# A helical minibinder on a Streptomyces receiver domain

The surface this binder covers is one face of a target helix, together with nearby loops and the start of another helix. Hydrophobic side chains fill its middle, and charged ones line its rim. The target is a response regulator receiver domain-containing protein from Streptomyces, and the 94-residue minibinder meets it with its first and third helices.

Target sequence: MTAVPGPITVVIADDERTVRESLALILEAQPDLEVVATAADGETALRTCTELRPDVALLDVRMPGRDGLWVLAALAGRGLVGPGPGAVQVLMLTTFDHARYQADAVAHGARGVLLKSLPWEELVAQVRAAHGARHRG

Starting binder: DEEEEEREELLAELKMVLPWIREFMKSLDDDDDDDDLEEAEEMFDEAEEIVNDGGDDGDLSIDELREVREKLRDAYKELKRVLKRRRARRRRRQ

In silico complex, binder last:
């Protein structure tokens, strides 16, 4: 029993309840994934990711008040994002494909920026890939 | 104005989410299906029809879009219940 790895843990942050619940529904259906928390705003997302240290965080770019890029920057400033074991792998979610969001997210250590229009299978694949890309050093 | 911006953003998010859930629900069809998805599908169909009927020309008010959001919330609750029961059933068969 001690050699069996646990599921990939995920936190979802999106202010739109329907999107947040859709992501959770799809991800929780996957046998290798576990949604350990959801957050409706940036402050909650920051606190939750800091406390739970999920394998992957899905952060909506646009949230009222403290948005997803603010959360990412705050996690990076706390040393919680980046290569290495235990680091949170951040994937930003957006409705629009703006190169500026991609550059800002990568500059703060996100694994990438995903369009919310991706097929759900690709979204799941990207979560798995973000986890697998963690440096095991 | 702020209400029109909220309306446009909500409409865009709903139009984005609806295909996700439609395709996801298609993936849940299996040979052990005893119509356990029927109610969730009906709830989803209602929400999808509202957006598809009015979305192309901007006829949907913010109140109508909020109604769609509520219908989707109900559908999601039903889908979560079905998935939880399917997971429990699968464990018992092992």
């Amino acid at each position: 029993m001690t050699a069996v790895p646990g599921p990939i843990t995920v936190v979802i942050a999106d202010d739109e309840r329907t999107v947040r619940e859709s992501l959770a529904l799809i991800l929780e259906a996957q046998p290798d994934l576990e949604v350990v928390a959801t957050a409706a705003d940036g402050e909650t997302a920051l606190r939750t990711c800091t406390e739970l240290r999920p394998d992957v965080a899905l952060l909506d770019v646009r949230m009222p008040g403290r948005d997803g890029l603010w959360v990412l920057a705050a996690l990076a400033g706390r040393g919680l994002v980046g290569p290495g074991p235990g680091a949170v792998q951040v994937l930003m979610l957006t409705t629009f494909d703006h190169a500026r969001y991609q550059a800002d997210a990568v500059a703060h250590g996100a694994r990438g920026v995903l369009l919310k229009s991706l097929p759900w299978e690709e979204l799941v694949a990207q979560v798995r890939a973000a986890h697998g890309a963690r440096h095991r050093g | 104005d702020e209400e029109e911006e909220e309306r446009e953003e909500l409409l865009a998010e709903l139009k984005m989410v609806l295909p996700w859930i439609r395709e996801f629900m298609k993936s849940l069809d299996d040979d052990d299906d005893d119509d356990d998805l029927e109610e969730a599908e009906e709830m989803f169909d209602e929400a999808e029809e509202i957006v598809n009927d009015g979305g192309d020309d901007g006829d949907l008010s913010i109140d109508e879009l909020r109604e769609v959001r509520e219908k989707l919330r109900d559908a999601y609750k039903e889908l979560k219940r079905v998935l939880k029961r399917r997971r429990a059933r699968r464990r018992r068969r092992q």

Every structure and every verdict on binding here comes from computation, with no experiment behind it. Each step makes one or more mutations in the reference, meaning the best design so far, and is judged against it. Mutations are always in the binder, and residues of the target are marked as such.

## The first helix and the hydrophobic patch

What happens when M16E, W20L and I21L are made together in the first helix? The result is a predicted loss of binding. W20 lies against target V19, S22, L23 and K116 and hydrogen-bonds to the backbone of target K116 and L118. Leucine has no ring NH to donate, and rests on target I26 and W120 instead. The new glutamate touches target T95 and K116, while L21 only grazes target S22. Losing tryptophan is a plausible cause, though the three mutations cannot be separated.

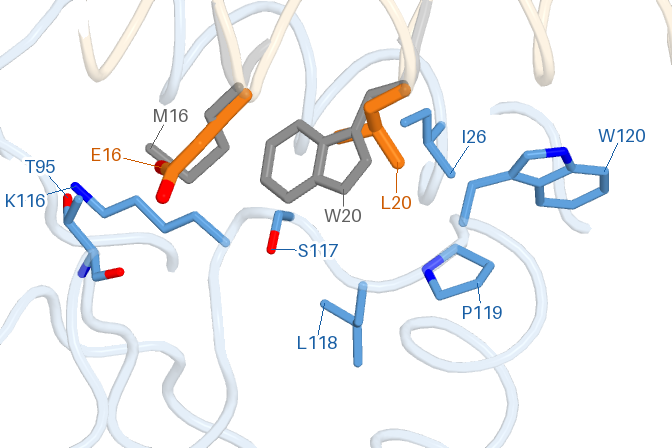
W20L and M16E near target I26, K116, L118 and W120, with old side chains in gray, new ones in orange and target residues in blue. Only one of the repeated predictions is pictured each time, with dashes for its possible hydrogen bonds; only those that persist from model to model count as bonds in the text.

How about V17S and F24K, with K80E in the third helix? They are predicted to impair binding severely, and the model finds no reliable placement for the binder. In the reference, V17 sits on target V19, F24 covers target L25, I26, A29 and W120, and K80 just brushes target L25. Putting polar and charged groups on a greasy surface is probably costly, but no new contacts can be read.

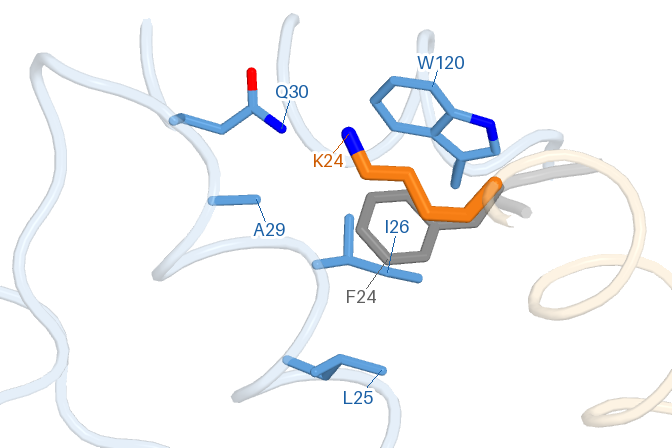
F24K, with the variant laid onto the earlier design's pose, near target L25, I26, A29 and W120.

## The third helix and the charged rim

What does K80F do? Predicted binding stays about the same. Where lysine hardly reaches target L25, phenylalanine lies against both target A24 and L25. Extra hydrophobic contact at this edge apparently adds little, and the starting design remains the reference.

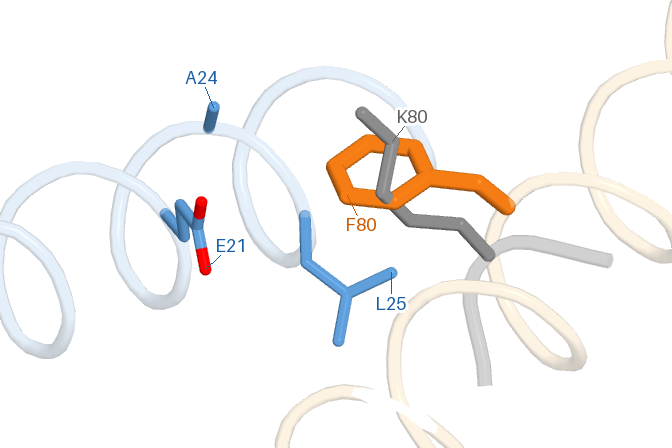
K80F beside target E21, A24 and L25.

Now take M16R, R73D and L79K: how do they fare? Together they bring a predicted loss. R16 trades methionine's contact with target K116 for a salt bridge to target E16, and D73 turns a like-charge encounter with target R17 into another salt bridge. But K79 puts a charged side chain on hydrophobic target L25, binder R69 now approaches target R17, and W20 loses its packing on target K116. These costs may outweigh the new ion pairs.

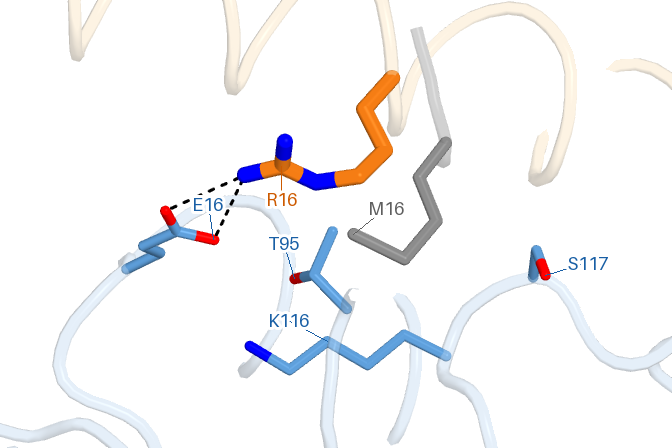
M16R near target E16, T95 and K116.

What comes of R69Y? The prediction hardly moves. Arginine's salt bridge with target E16 gives way to tyrosine resting on target T18. Either the two contacts are worth about the same or neither matters much, and the mutation is not kept.

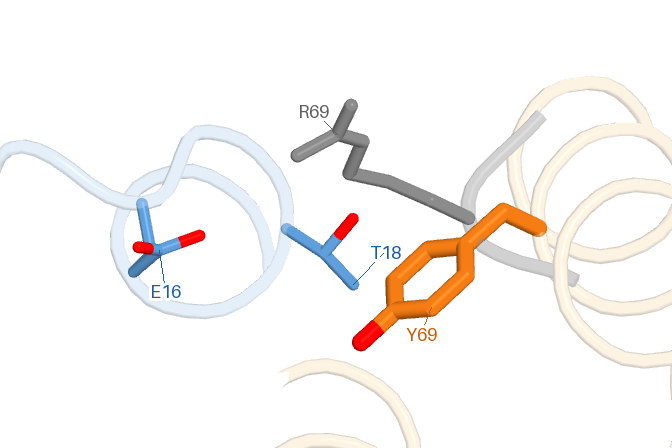
R69Y beside target E16 and T18.

And reversing a charge with E13R? This too leaves predicted binding essentially unchanged. Binder E13 sits near the like charge of target E16, whereas arginine touches that residue without forming a salt bridge. Nearby, target R17 gains a salt bridge with binder E70 but also a like-charged neighbor in binder R69.

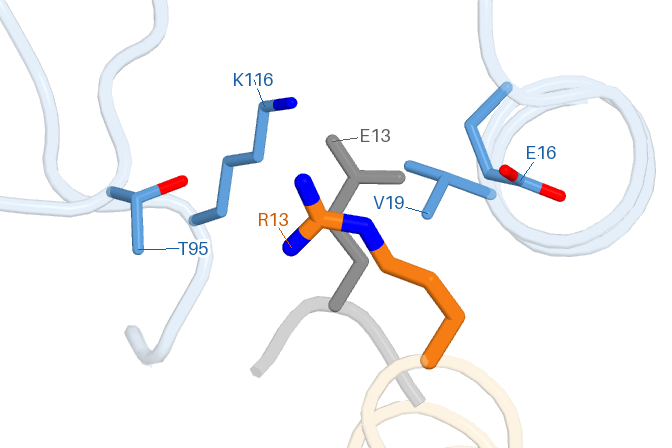
E13R near target E16, V19 and K116.

What about Y76R, in the third helix? It is predicted to improve binding, and this design becomes the reference. Tyrosine lies over target T18, E21 and S22, with a hydrogen bond to that serine. Arginine lies along target E21, S22 and L25 and forms a salt bridge with the glutamate. A long chain with a charged tip seems to suit a spot where an acid adjoins a leucine. Meanwhile, binder E13 picks up target V19, and W20 leaves target S22.

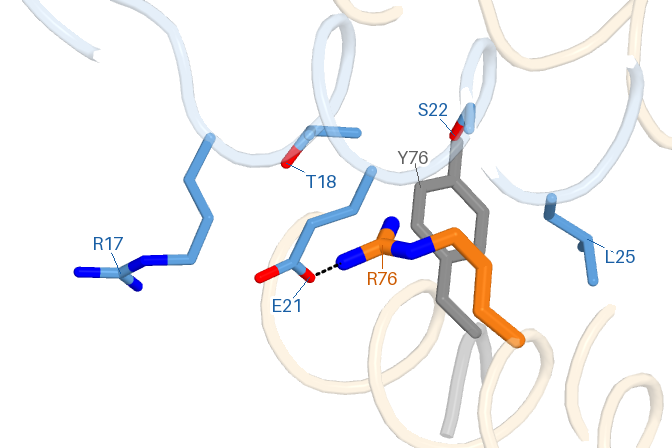
Y76R among target T18, E21, S22 and L25.

## Around target V19 and S22

With R76 in place, what does I21L do alone? There is no clear predicted change. Isoleucine only skims target S22, L25 and I26, and leucine skims the first two, while W20 loses contact with target W120. These similar side chains look interchangeable here, and the reference keeps isoleucine.

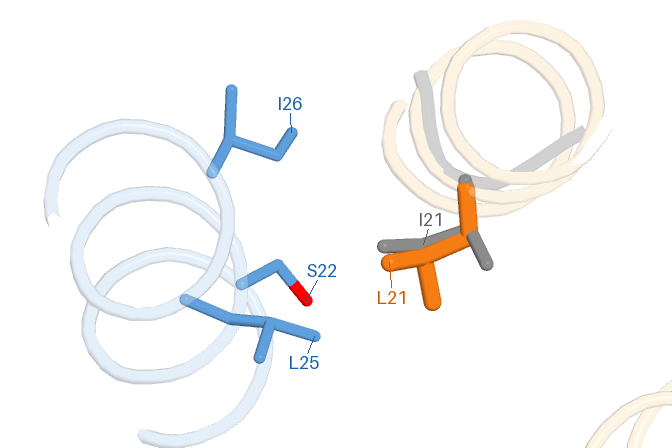
I21L near target S22, L25 and I26.

What if E13W goes into the first helix? A large predicted loss follows. Glutamate touches target E16 and V19 while sitting close to the acids of target D14, D15 and E16. Tryptophan keeps both contacts, adds target T95 and removes the like charge, so the contacts do not explain the result. Perhaps a rigid, bulky ring fits this polar edge poorly, where flexible arginine was tolerated in the earlier reference.

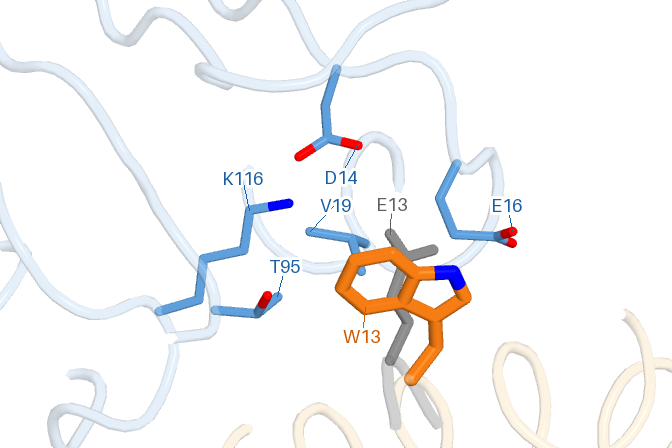
E13W near target D14, E16, V19 and T95.

How do V17Y, W20L and S27V fare as a set? Predicted binding falls sharply, and no trustworthy complex emerges. In the reference, V17 sits against target T18 and V19, and S27 touches target W120. W20 fits among target V19, L23, K116, W120 and L123, hydrogen-bonded to the backbone of target L118. Enlarging one central side chain while shrinking its neighbor may spoil that fit, but no single mutation can be blamed.

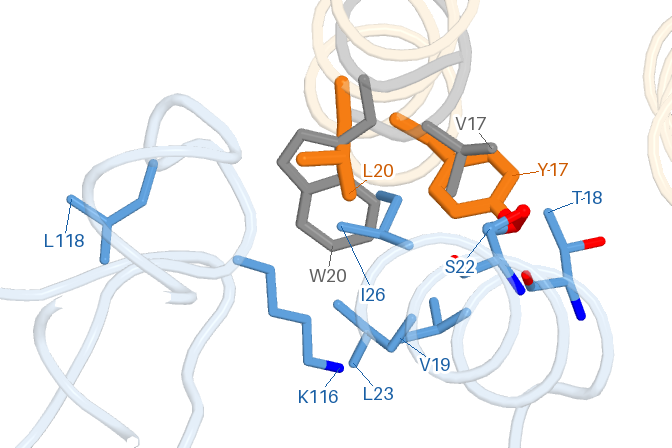
W20L and V17Y near target T18, V19, L23, K116 and L118.

## Along the target helix

What do R73V, R76A and L83F make of the third helix? They are predicted to impair binding. V73 removes a like charge beside target R17 and touches target R17 and T18. F83 settles on target E28 and A29, where leucine made only glancing contact with target L25 and A29. Alanine, however, is too short to keep R76's packing and cannot form its salt bridge with target E21. Binder F24 and S27 also come off target W120, so the loss may have several sources.

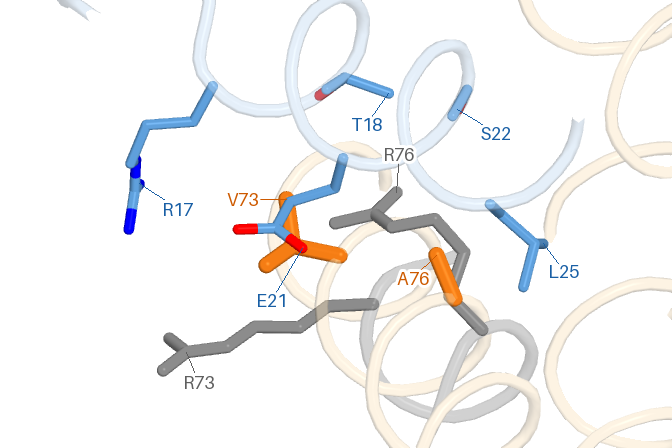
R76A and R73V near target R17, T18, E21 and L25.

Back on the first helix, what does V17H do? This one mutation gives a large predicted loss. Histidine touches target T18 and V19 just as valine does, but neighboring W20 loses its packing on target V19, K116 and L123 and gains target S22. The likely reading is that the larger, more polar ring dislodges the tryptophan. The serine and tyrosine variants also did badly, although each carried other mutations.

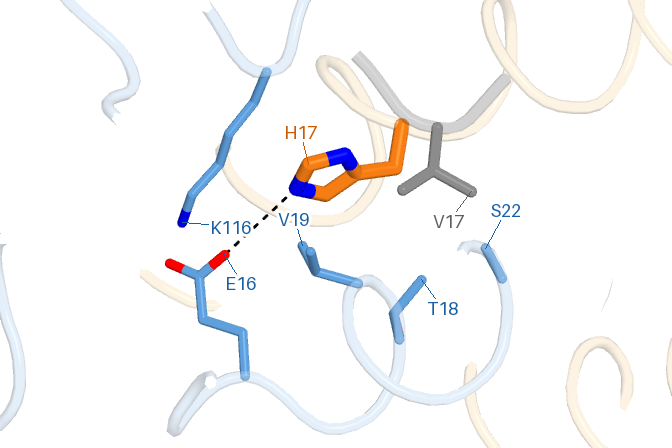
V17H among target T18, V19, S22 and K116.

What is the effect of R76Q? The model predicts weaker binding. Glutamine still touches target L25 and makes hydrogen bonds to target S22 and the backbone of target T18, but the salt bridge and packing with target E21 are gone. Binder E13 also leaves target V19. As with the original tyrosine, neutral hydrogen bonding seems to offer less than arginine does.

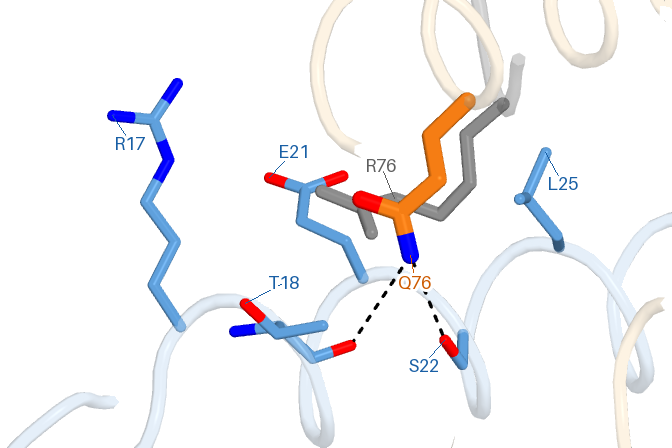
R76Q near target T18, E21, S22 and L25.

And E13N, L72I and R76K together? The outcome is a predicted loss. Lysine keeps the salt bridge with target E21, rests on target S22 and L25, and adds hydrogen bonds to target S22 and the backbone of target T18. N13 still touches target E16 and V19, and I72 grazes target T18 as leucine did. Binder F24 loses target L25, but otherwise the contacts offer little explanation. Lysine may be a poorer fit than arginine, though this step does not isolate it.

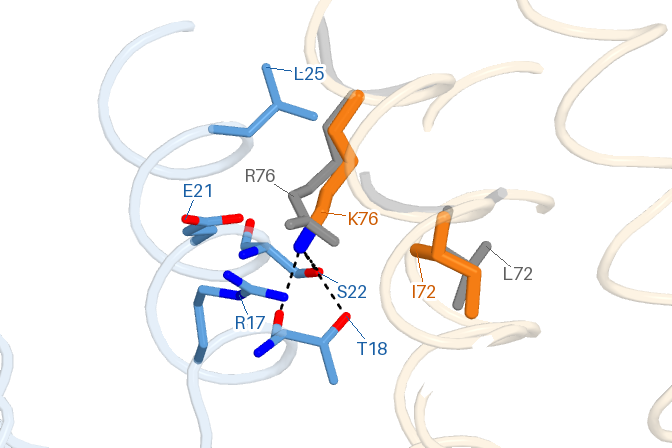
R76K and L72I near target T18, E21, S22 and L25.

What does K80R bring? Predicted binding holds level. Both side chains lie on target L25, and arginine adds a salt bridge with target E28. An ion pair at the rim may earn little because water competes for both charges, and the reference retains lysine.

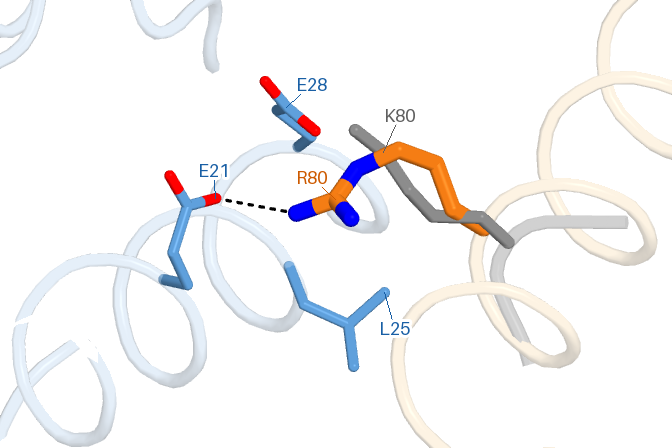
K80R beside target E21, L25 and E28.

## The first helix and the target's loops

What follows from M16I and I21L, with S61T in a binder loop? This set yields a predicted gain and becomes the reference. I16 rests on target K116 as methionine did, L21 now sits properly against target S22, and neither serine nor threonine at binder position 61 holds a lasting contact. I21L alone was neutral, which suggests a role for the other mutations or for the combination. A less flexible side chain at position 16 could help, but the contacts do not settle it.

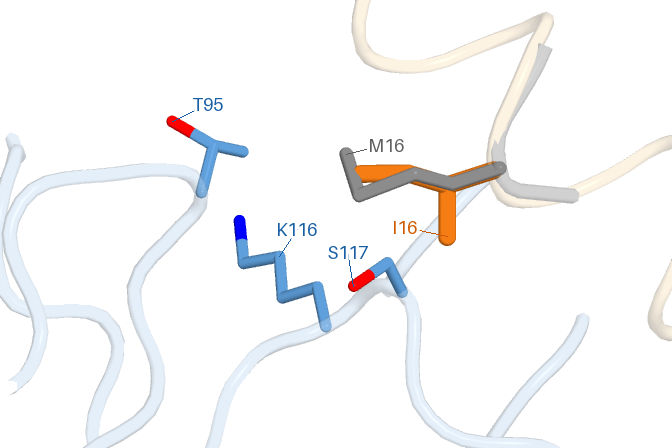
M16I beside target T95, K116 and S117.

How does the new reference take E13I, E23I and F24Q? The predicted loss is large. I13 keeps target E16 and swaps target V19 for T18, while I23 lies on target W120, which glutamate scarcely reached. Q24 stays on target I26 and hydrogen-bonds to the backbone of target L25, but gives up phenylalanine's hold on target A29 and W120. W20 also loses its hydrogen bond to the backbone of target K116. Uncovering the hydrophobic patch is a plausible cause, though position 13 has proved sensitive too.

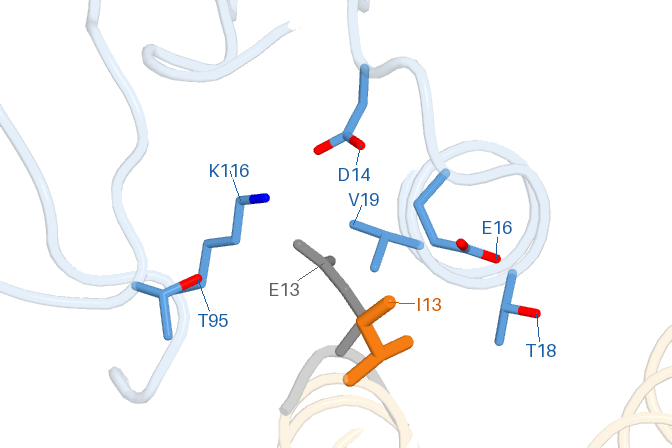
E13I near target E16, T18, V19 and T95.

What about L10Y, earlier in the first helix? It makes no appreciable predicted difference. Neither leucine nor tyrosine stays in contact with the target, so the ring presumably has nothing to engage. The reference stands.

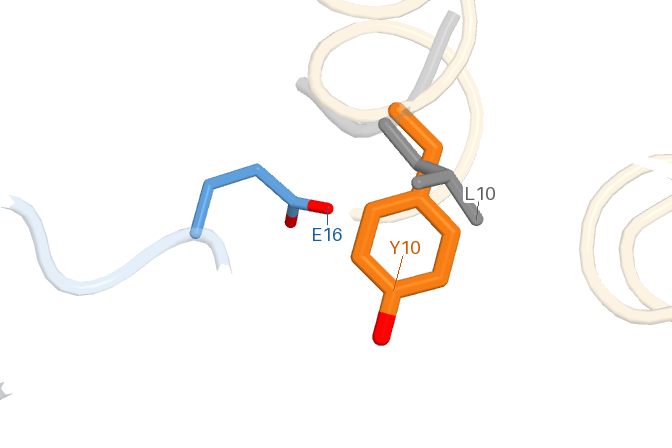
L10Y with target E16.

## What this surface asks of a binder

The best design overall carries M16I, I21L, S61T and Y76R. Its interface is modelled with confidence, and it is predicted to bind far better than the starting design.

Final binder: DEEEEEREELLAELKIVLPWLREFMKSLDDDDDDDDLEEAEEMFDEAEEIVNDGGDDGDLTIDELREVREKLRDARKELKRVLKRRRARRRRRQ

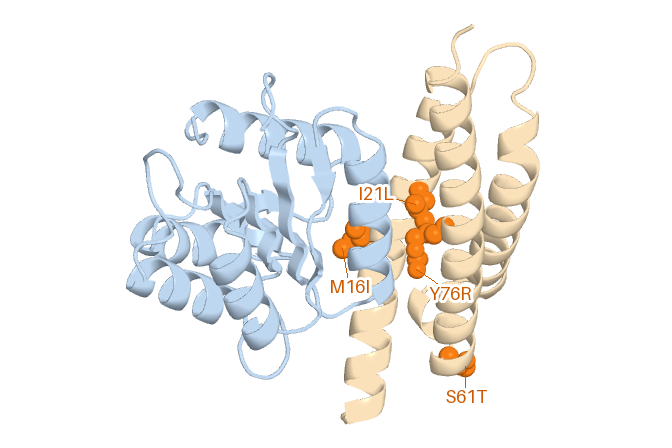
The whole final complex, with the target in pale blue, the binder in pale orange and the side chains that differ from the start as orange spheres.

The predictions favor a hydrophobic core on the binder's first helix. Position 17 suits a compact, nonpolar valine against target T18, V19 and S22. W20 fills the space among target V19, L23, K116, W120 and L123 and hydrogen-bonds to the loop backbone, while F24 covers target I26, A29 and W120. Every variant replacing W20 or F24 scored a predicted loss, though always alongside other mutations. Aliphatic side chains at positions 16 and 21 flank this core.

On the third helix, the predictions favor arginine at position 76, paired with target E21 and lying along target S22 and L25, with L79 beside it on that leucine. Binder positions 10, 69 and 80 tolerate the changes tried, and extra rim contacts or salt bridges do not by themselves bring a predicted gain. The changes to avoid are tryptophan at position 13, histidine at 17, loss of the charge at 76 and, less certainly, smaller or polar replacements for W20 and F24.